User: A phenylalanine sits on a loop at this site on a receptor-like protein kinase. How does my 94-residue minibinder meet it?

Target: MELRFIFSLSFLLLSSTSFITESKCNKGCNLALASYTLTNNDVNLTYISNIMKSNVLRKPQDIIITNNKSKSKRVNVPFPCDCINGEFLAHTFVYQFQPGETYTSVAEDDFSNLTTDVWLQNFNIYRPTNIPDFGMINVSVNCSCGNRKVSKDYGLFITYPLRSEDTLESIAKDTKIEADLLQRYNPGVNFSQGSGLVFIPGKVLIVGYLDS

Starting binder: LKITKEVKEQIKKVAEESIPEFEKIDPDFKIVDISVEKYSENSAIVTLTADTGKKKRPLITFPGDAEELDPNELQALLLHFYEKVVKAQKKAAQ

Here is the predicted structure of the unmutated complex.
């Protein structure tokens, strides 16, 4: 009763405060990428592979190193993209709290803004002020499997947390994807808003890799 | 990575070698003792004891399919988790 009520309430709050007004899903896809921002050059890929472990990320070598010309370095972390309760595309990771951490610090620091403290509160039973040391929580990261009405050429997508320096033009330049196409994949999104997620086509065009 | 007796000794050795780096992160925490205990199949608690008797106890979680970690990777994990505990404790004191 209590657990089922908490999940139902969390779903209603998420539906009222998120992008869930978009079309529902039937099934996920085998592969998505998460853009993880390195805070400095000594960020431990072993750590990232541990907290984002999945059937497509088992060891640090599975993380995709991107072009390192940018001042803010990003890596692409492979993860599976699931259809959660027929409502939205995401993957749920299990994370173990360190003493003194908060939902905010886990979302922003450990998961590199790939999720939010609001999402963490909504998917977990612990109140923000009463999370036990070493407690296990669920961390949901949104994903995209594409949109064939926009283009049939792309099937691999990057969950991309926007930063204050990002613009539609800078992302288009870095990805070599036309700005209009990026916007069509992300209708109504302001790429200069400095926070939140966009979904960017991966560089690999569909040639057999995504039909597995 | 399973936490065997040999793995615990490796963690302890690398942690002892890392004391100068830990003390750069928190200069007021002068480490005099390190112990390592298994917490689960793939995790260990590393207890760092200062000369004041105060303790810091990061939980280190290891990749499940790793049989062995390179010492540099292990040091990077230890420093990462230590920084997290130090940062969290400073916020709690505010």
């Amino acid at each position: 009763m209590e657990l089922r009520f908490i999940f139902s309430l969390s779903f209603l709050l998420l539906s009222s405060t998120s992008f869930i007004t978009e079309s529902k899903c039937n099934k996920g896809c085998n592969l998505a990428l998460a853009s993880y921002t390195l805070t400095n050059n000594d960020v431990n890929l072993t750590y990232i592979s541990n907290i984002m472990k999945s059937n497509v990320l088992r060891k640090p070598q599975d993380i995709i190193i991107t072009n390192n010309k940018s001042k803010s370095k990003r890596v692409n972390v492979p993860f599976p993209c699931d259809c959660i309760n027929g409502e939205f595309l995401a993957h749920t990771f299990v994370y173990q709290f360190q003493p003194g951490e908060t939902y905010t610090s886990v979302a922003e620091d450990d998961f590199s803004n790939l999720t939010t403290d609001v999402w963490l509160q909504n998917f977990n039973i612990y109140r923000p002020t009463n999370i036990p040391d070493f407690g296990m929580i669920n961390v949901s990261v949104n994903c995209s499997c594409g949109n064939r009405k926009v283009s049939k050429d792309y099937g691999l997508f990057i969950t991309y947390p926007l930063r204050s320096e990002d613009t539609l033009e800078s992302i288009a330049k870095d990805t070599k994807i036309e700005a209009d196409l990026l916007q069509r994949y992300n209708p109504g999104v302001n790429f200069s808003q400095g926070s939140g997620l966009v979904f960017i086509p991966g560089k690999v065009l569909i040639v057999g890799y995504l039909d597995s | 990575l399973k936490i065997t007796k040999e793995v615990k000794e490796q963690i302890k050795k690398v942690a002892e070698e890392s004391i100068p780096e830990f003390e750069k992160i928190d200069p007021d925490f002068k480490i005099v003792d390190i112990s390592v205990e298994k917490y689960s199949e793939n995790s260990a608690i590393v207890t760092l004891t200062a000369d004041t008797g105060k303790k810091k106890r990061p939980l280190i979680t290891f990749p499940g399919d790793a049989e062995e970690l390179d010492p540099n990777e292990l040091q990077a994990l230890l420093l990462h988790f230590y920084e997290k505990v130090v940062k969290a404790q400073k916020k709690a004191a505010q």

Reply: That residue, target Phe134, lies against binder strand residues Tyr39, Ile45 and Leu59. On the binder's second helix, Leu77, His80 and Phe81 gather around target Tyr47, while Lys84 pairs with target Glu101 and Asp110. All structures and outcomes here are computed, not measured.

User: If the binder acquires Tyr39 to Asp, Glu73 to Leu and His80 to Tyr, which way does binding move?

Reply: Sharply downward, by prediction. In the starting binder, Tyr39 rests on target Phe134, His80 rests on target Tyr47, and Glu73 grazes target Thr46. The candidate cannot be placed reliably, so losing an aromatic partner for Phe134 is only a possible cause.

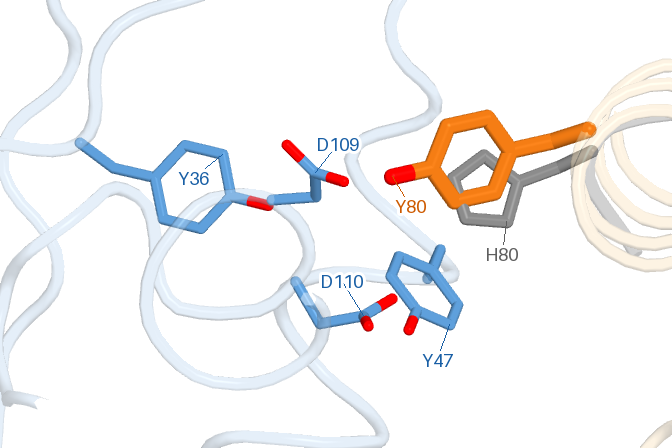
His80 to Tyr overlaid on the earlier pose, with the old side chain gray, the new one orange, and target residues including Tyr47 and Asp110 blue. The close-ups each come from a single predicted structure, whose polar contacts are dashed; the text counts only contacts that most of the models share.

User: Do Arg57 to His and Ala88 to Arg make it bind better?

Reply: No, predicted binding is far worse, with no dependable pose. Binder Arg57 only brushes target Pro99 and Phe134, while Ala88 sits against target Gly100. A long arginine may fit poorly so near the target backbone, though neither edit is tested alone.

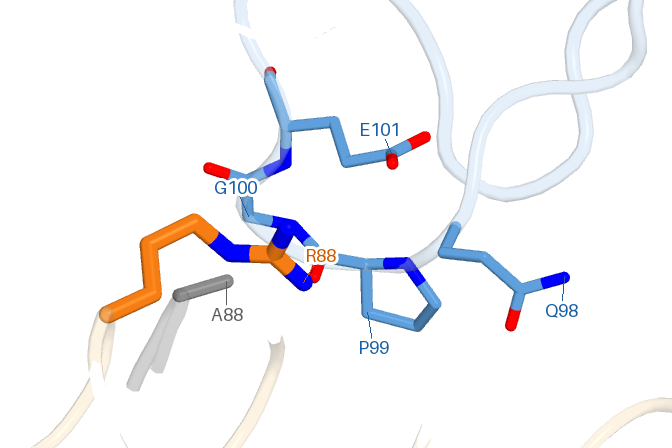
Ala88 to Arg overlaid on the earlier pose, near target Pro99, Gly100 and Glu101.

User: How do Thr61 to Ser and His80 to Lys alter recognition?

Reply: Modelled recognition worsens greatly, and the placement becomes uncertain. Binder Thr61, on the third strand, starts with a backbone hydrogen bond to target Asn50. Serine drops a methyl that may steady the strand, and lysine removes the ring that meets target Tyr47.

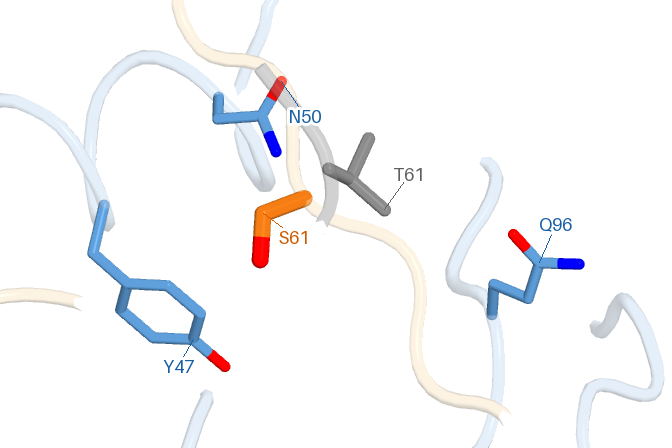
Thr61 to Ser overlaid on the earlier pose, with target Tyr47, Asn50 and Gln96.

User: Are Leu59 to Ala and Thr61 to Ile tolerated without loss of affinity?

Reply: No, much of the predicted affinity is lost. Binder Leu59 lies against target Gln96 and Phe134, with a backbone hydrogen bond to target Gln98. Alanine offers less nonpolar surface and isoleucine lacks threonine's hydroxyl, but no trustworthy pose shows which matters.

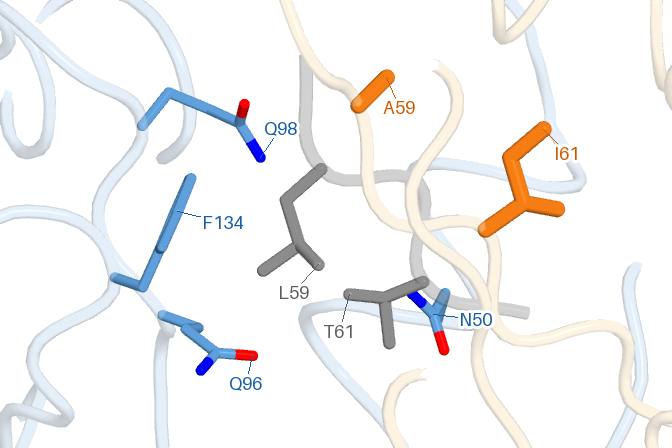
Leu59 to Ala and Thr61 to Ile overlaid on the earlier pose, with target Asn50, Gln96, Gln98 and Phe134.

User: With Gly64 to Gln and Asp65 to Gln, does the binder become less sticky?

Reply: No, it is predicted to be about equally sticky. In this binder loop, Gln64 finds no lasting partner, while Gln65 keeps the contact with target Arg58 and adds target Lys53. Binder Pro58 and Ile60 replace Leu59 against target Phe134, so gains and losses may cancel. The starting binder remains the best design so far.

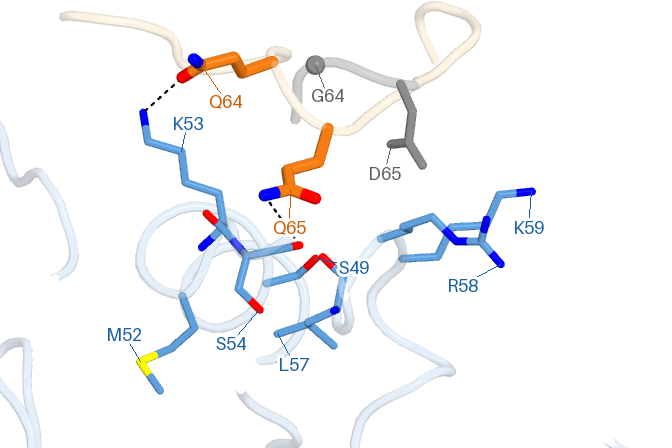
Gly64 to Gln and Asp65 to Gln, near target Lys53 and Arg58.

User: Suppose the binder acquires Lys56 to Arg and Pro58 to Val. Where does binding go?

Reply: Upward, the predictions say. Position 56 has no stable target contact either way, and Val58 only skims target Gln98 and Phe134. Elsewhere, binder Arg57, Glu73 and Ala76 settle against target Phe134, Pro60 and Thr46, respectively. Valine suits a strand better than proline, so the benefit may be indirect. Both edits carry forward.

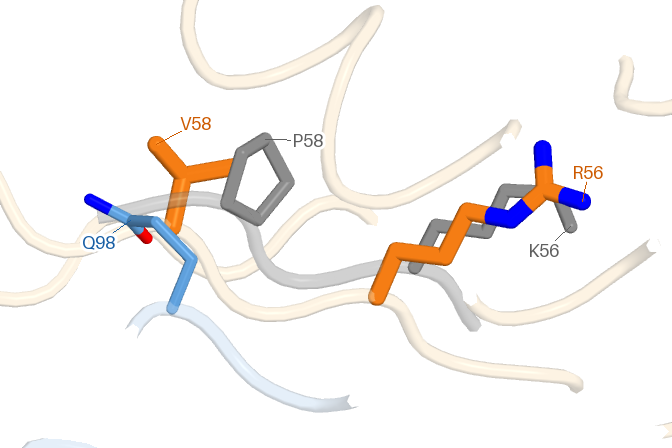
Pro58 to Val and Lys56 to Arg, with target Gln98.

User: Do Leu77 to Tyr and Phe81 to Ser improve on that design?

Reply: No, computed binding is worse. Binder Tyr77 still meets target Tyr47 and Asn50 but leaves Thr46, and Ser81 hardly reaches target Tyr47 and Gln98, which phenylalanine covers. Hydrogen bonds from binder Thr61 to target Asn50 and binder His80 to target Asn44 also vanish, suggesting a shifted fit.

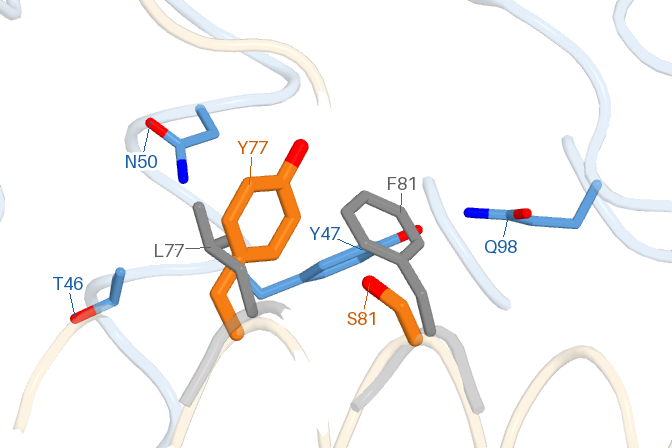
Leu77 to Tyr and Phe81 to Ser, with target Thr46, Tyr47, Asn50 and Gln98.

User: What do Leu59 to Tyr and Glu73 to Val do to recognition?

Reply: Predicted recognition is far poorer, and no reliable pose emerges. Tyrosine may be too bulky for leucine's place beside target Gln96 and Phe134. Valine may also fall short of target Thr46 and Pro60, which binder Glu73 reaches.

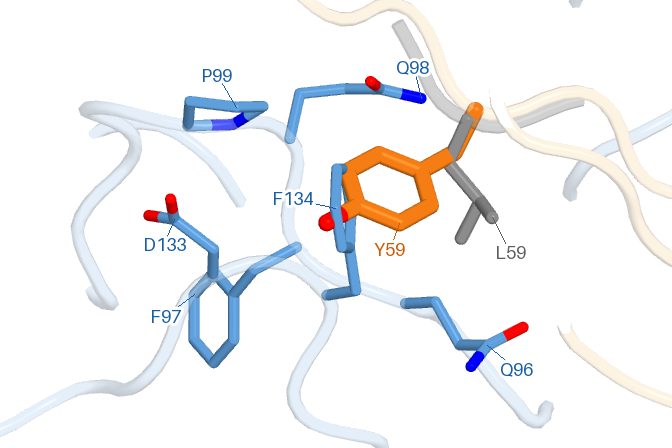
Leu59 to Tyr overlaid on the earlier pose, near target Gln96, Gln98 and Phe134.

User: Can the binder take Tyr39 to Asp and Phe81 to Lys and keep its affinity?

Reply: No, expected affinity drops steeply. Binder Asp39 trades packing on target Phe134 for a hydrogen bond to target Gln96. Lys81 still lies along target Tyr47 and Gln98 and bonds to Asn50, but binder Thr61 and His80 lose their bonds to target Gln96 and Asn44. The new polar contacts apparently fail to repay these losses.

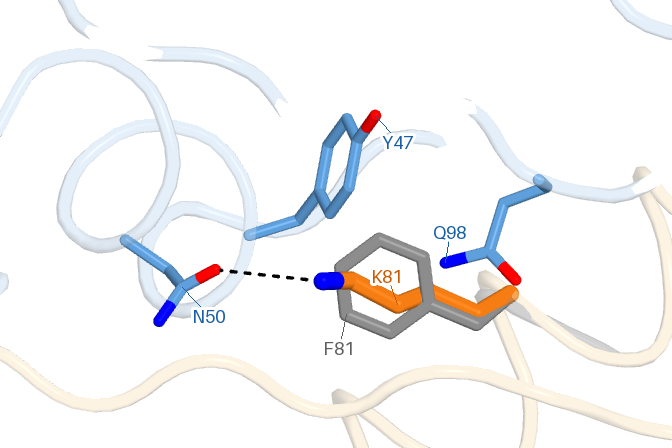
Phe81 to Lys, with target Tyr47, Asn50 and Gln98.

User: Is the binder less sticky with Val58 to Glu, Asp65 to Val and Lys84 to Asp?

Reply: Yes, far less, by prediction. In the best design so far, Asp65 forms a salt bridge with target Arg58, as Lys84 does with target Asp110. Valine removes a needed charge for pairing, and Asp84 would face an acidic patch. Repulsion is plausible, though the candidate's pose is unresolved.

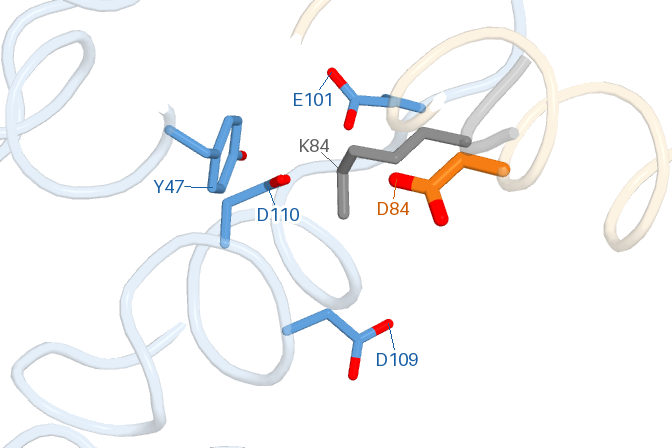
Lys84 to Asp overlaid on the earlier pose, near target Glu101, Asp109 and Asp110.

User: Which direction would binding take with Thr61 to Ala and Leu77 to Asp?

Reply: Far downward, as computed, with no convincing pose. Binder Leu77 nestles among target Thr46, Tyr47 and Asn50, where burying a charge is probably costly. Binder Thr61 hydrogen-bonds to target Asn50 and Gln96, and alanine may support that arrangement poorly.

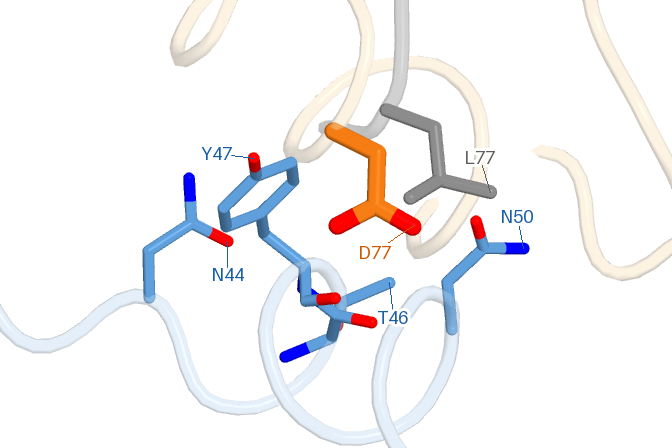
Leu77 to Asp overlaid on the earlier pose, near target Thr46, Tyr47 and Asn50.

User: Does the candidate with Lys55 to Pro and Phe81 to Asn bind better?

Reply: Yes, predicted binding rises greatly. Binder position 55 has no persistent target contact before or after, and Asn81 keeps target Gln98 while giving up Tyr47. Binder Glu73 also leaves target Pro60, and His80 loses its bond to target Asn44. These contacts do not explain the gain. Proline might stiffen the binder, or a small amide might suit the polar surroundings. Both edits carry forward.

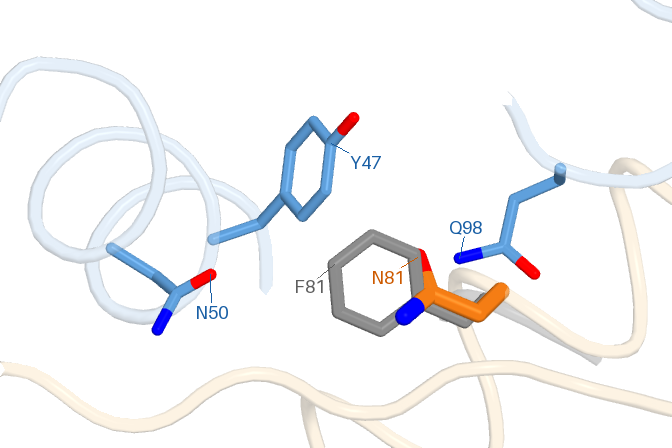
Phe81 to Asn, with target Tyr47, Asn50 and Gln98.

User: How does recognition respond to Thr61 to Val and Glu73 to Leu?

Reply: It worsens in the model. Binder Leu73 touches target Thr46 as glutamate does, but Val61 loses the hydrogen bonds to target Asn50 and Gln96 and scarcely meets either. Valine resembles threonine in shape, which points to the missing hydroxyl without proving it responsible.

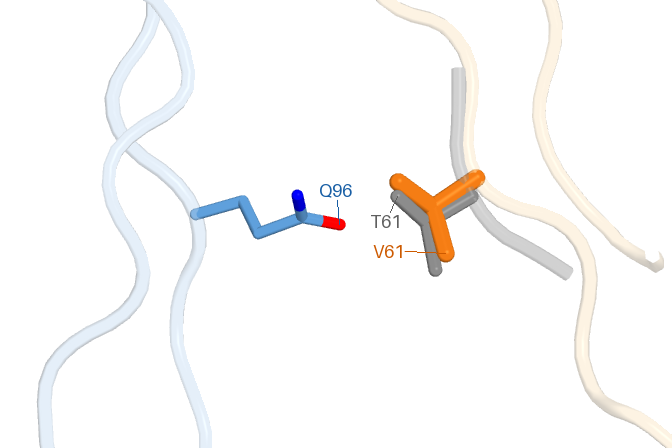
Thr61 to Val, with target Gln96.

User: Are Thr52 to Asn, Leu59 to Met and Glu83 to Lys tolerated?

Reply: Yes, and predicted affinity even improves. Binder Lys83 forms a salt bridge with target Asp42, whereas glutamate has no steady partner. Met59 keeps target Phe134 and the backbone bond to Gln98 but releases Gln96. Binder loop position 52 stays unengaged, and Pro63 gains target Asn50. The charge pairing is a plausible cause, though not isolated. All three edits carry forward.

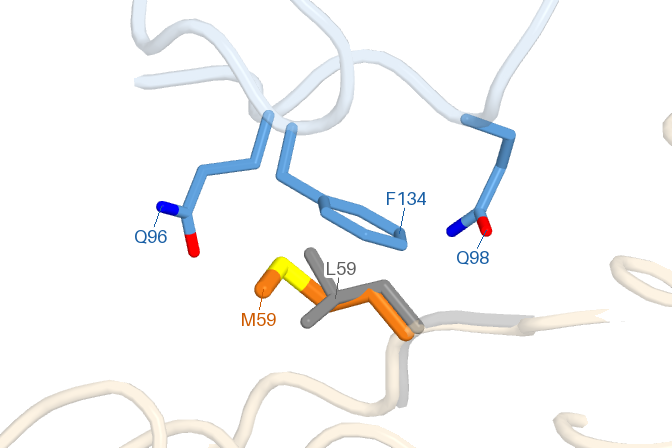
Leu59 to Met, with target Gln96, Gln98 and Phe134.

User: Do Tyr39 to Arg and Val85 to Ala leave the binder less sticky?

Reply: Yes, it is predicted to be much less sticky. Binder Arg39 hydrogen-bonds to the backbone of target Phe134, probably a poor substitute for tyrosine's packing. Ala85 loses valine's light touch on target Gln98 and Pro99. Binder Pro63 also leaves target Asn50 and Lys53, although Glu73 gains a salt bridge with target Arg58.

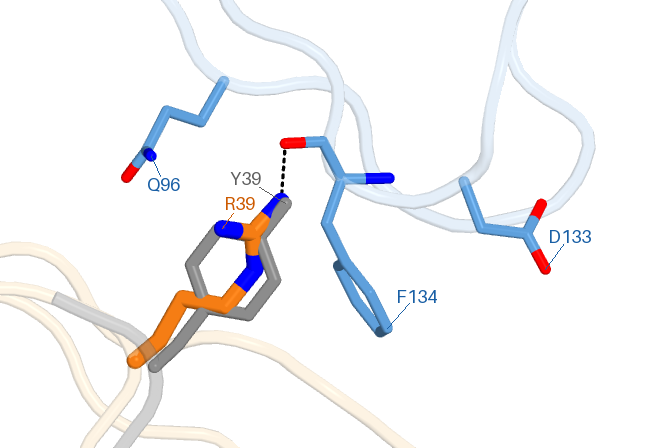
Tyr39 to Arg, with target Gln96, Asp133 and Phe134.

User: If the best design so far acquires Ile45 to Val, Arg57 to Ser and Ala88 to Leu, where does binding move?

Reply: Downward, by prediction. Binder Val45 still meets target Phe134, but Ser57 barely reaches it. Leu88 touches target Glu101 as well as Gly100, while binder Lys84 gains target Gln98 and Pro63 loses target Asn50. Thinner cover around Phe134 may outweigh the additions.

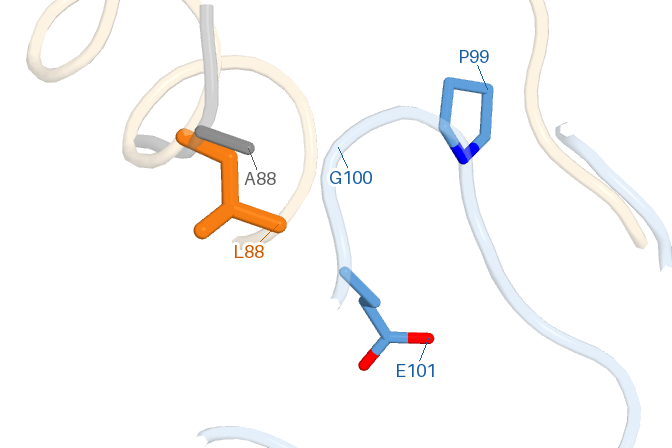
Ala88 to Leu, with target Pro99, Gly100 and Glu101.

User: Which design is best overall?

Reply: The one combining Thr52 to Asn, Lys55 to Pro, Lys56 to Arg, Pro58 to Val, Leu59 to Met, Phe81 to Asn and Glu83 to Lys. Its predicted binding is far better than the starting binder's, and its interface is modelled with confidence.

Final binder: LKITKEVKEQIKKVAEESIPEFEKIDPDFKIVDISVEKYSENSAIVTLTADNGKPRRVMITFPGDAEELDPNELQALLLHNYKKVVKAQKKAAQ

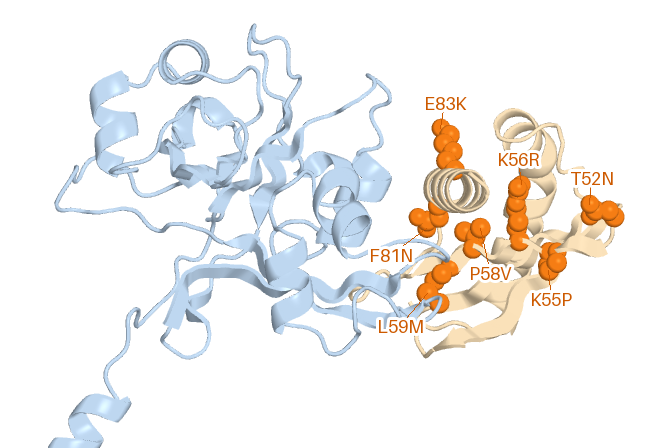
The final complex, with the target pale blue, the binder pale orange and side chains that differ from the start as orange spheres.

User: What does this target want from a binder?

Reply: The predictions favor surrounding target Phe134 with an aromatic at binder position 39, isoleucine at 45, a long side chain at 57 and leucine or methionine at 59. They favor threonine at 61, hydrogen-bonded to target Asn50 and Gln96. On the binder helix, they favor Leu77 and His80 against target Tyr47, a small residue at 88 beside target Gly100, and lysines at 83 and 84 facing target Asp42, Glu101 and Asp110. Position 81 needs no ring, since asparagine serves beside target Gln98, and binder Pro55 and Val58 may help through shape.

Because the edits come in groups, each preference is an inference. With that limit, the predictions argue against charges at binder positions 39 and 77, an acid at 84, alanine or tyrosine at 59, and replacing Thr61.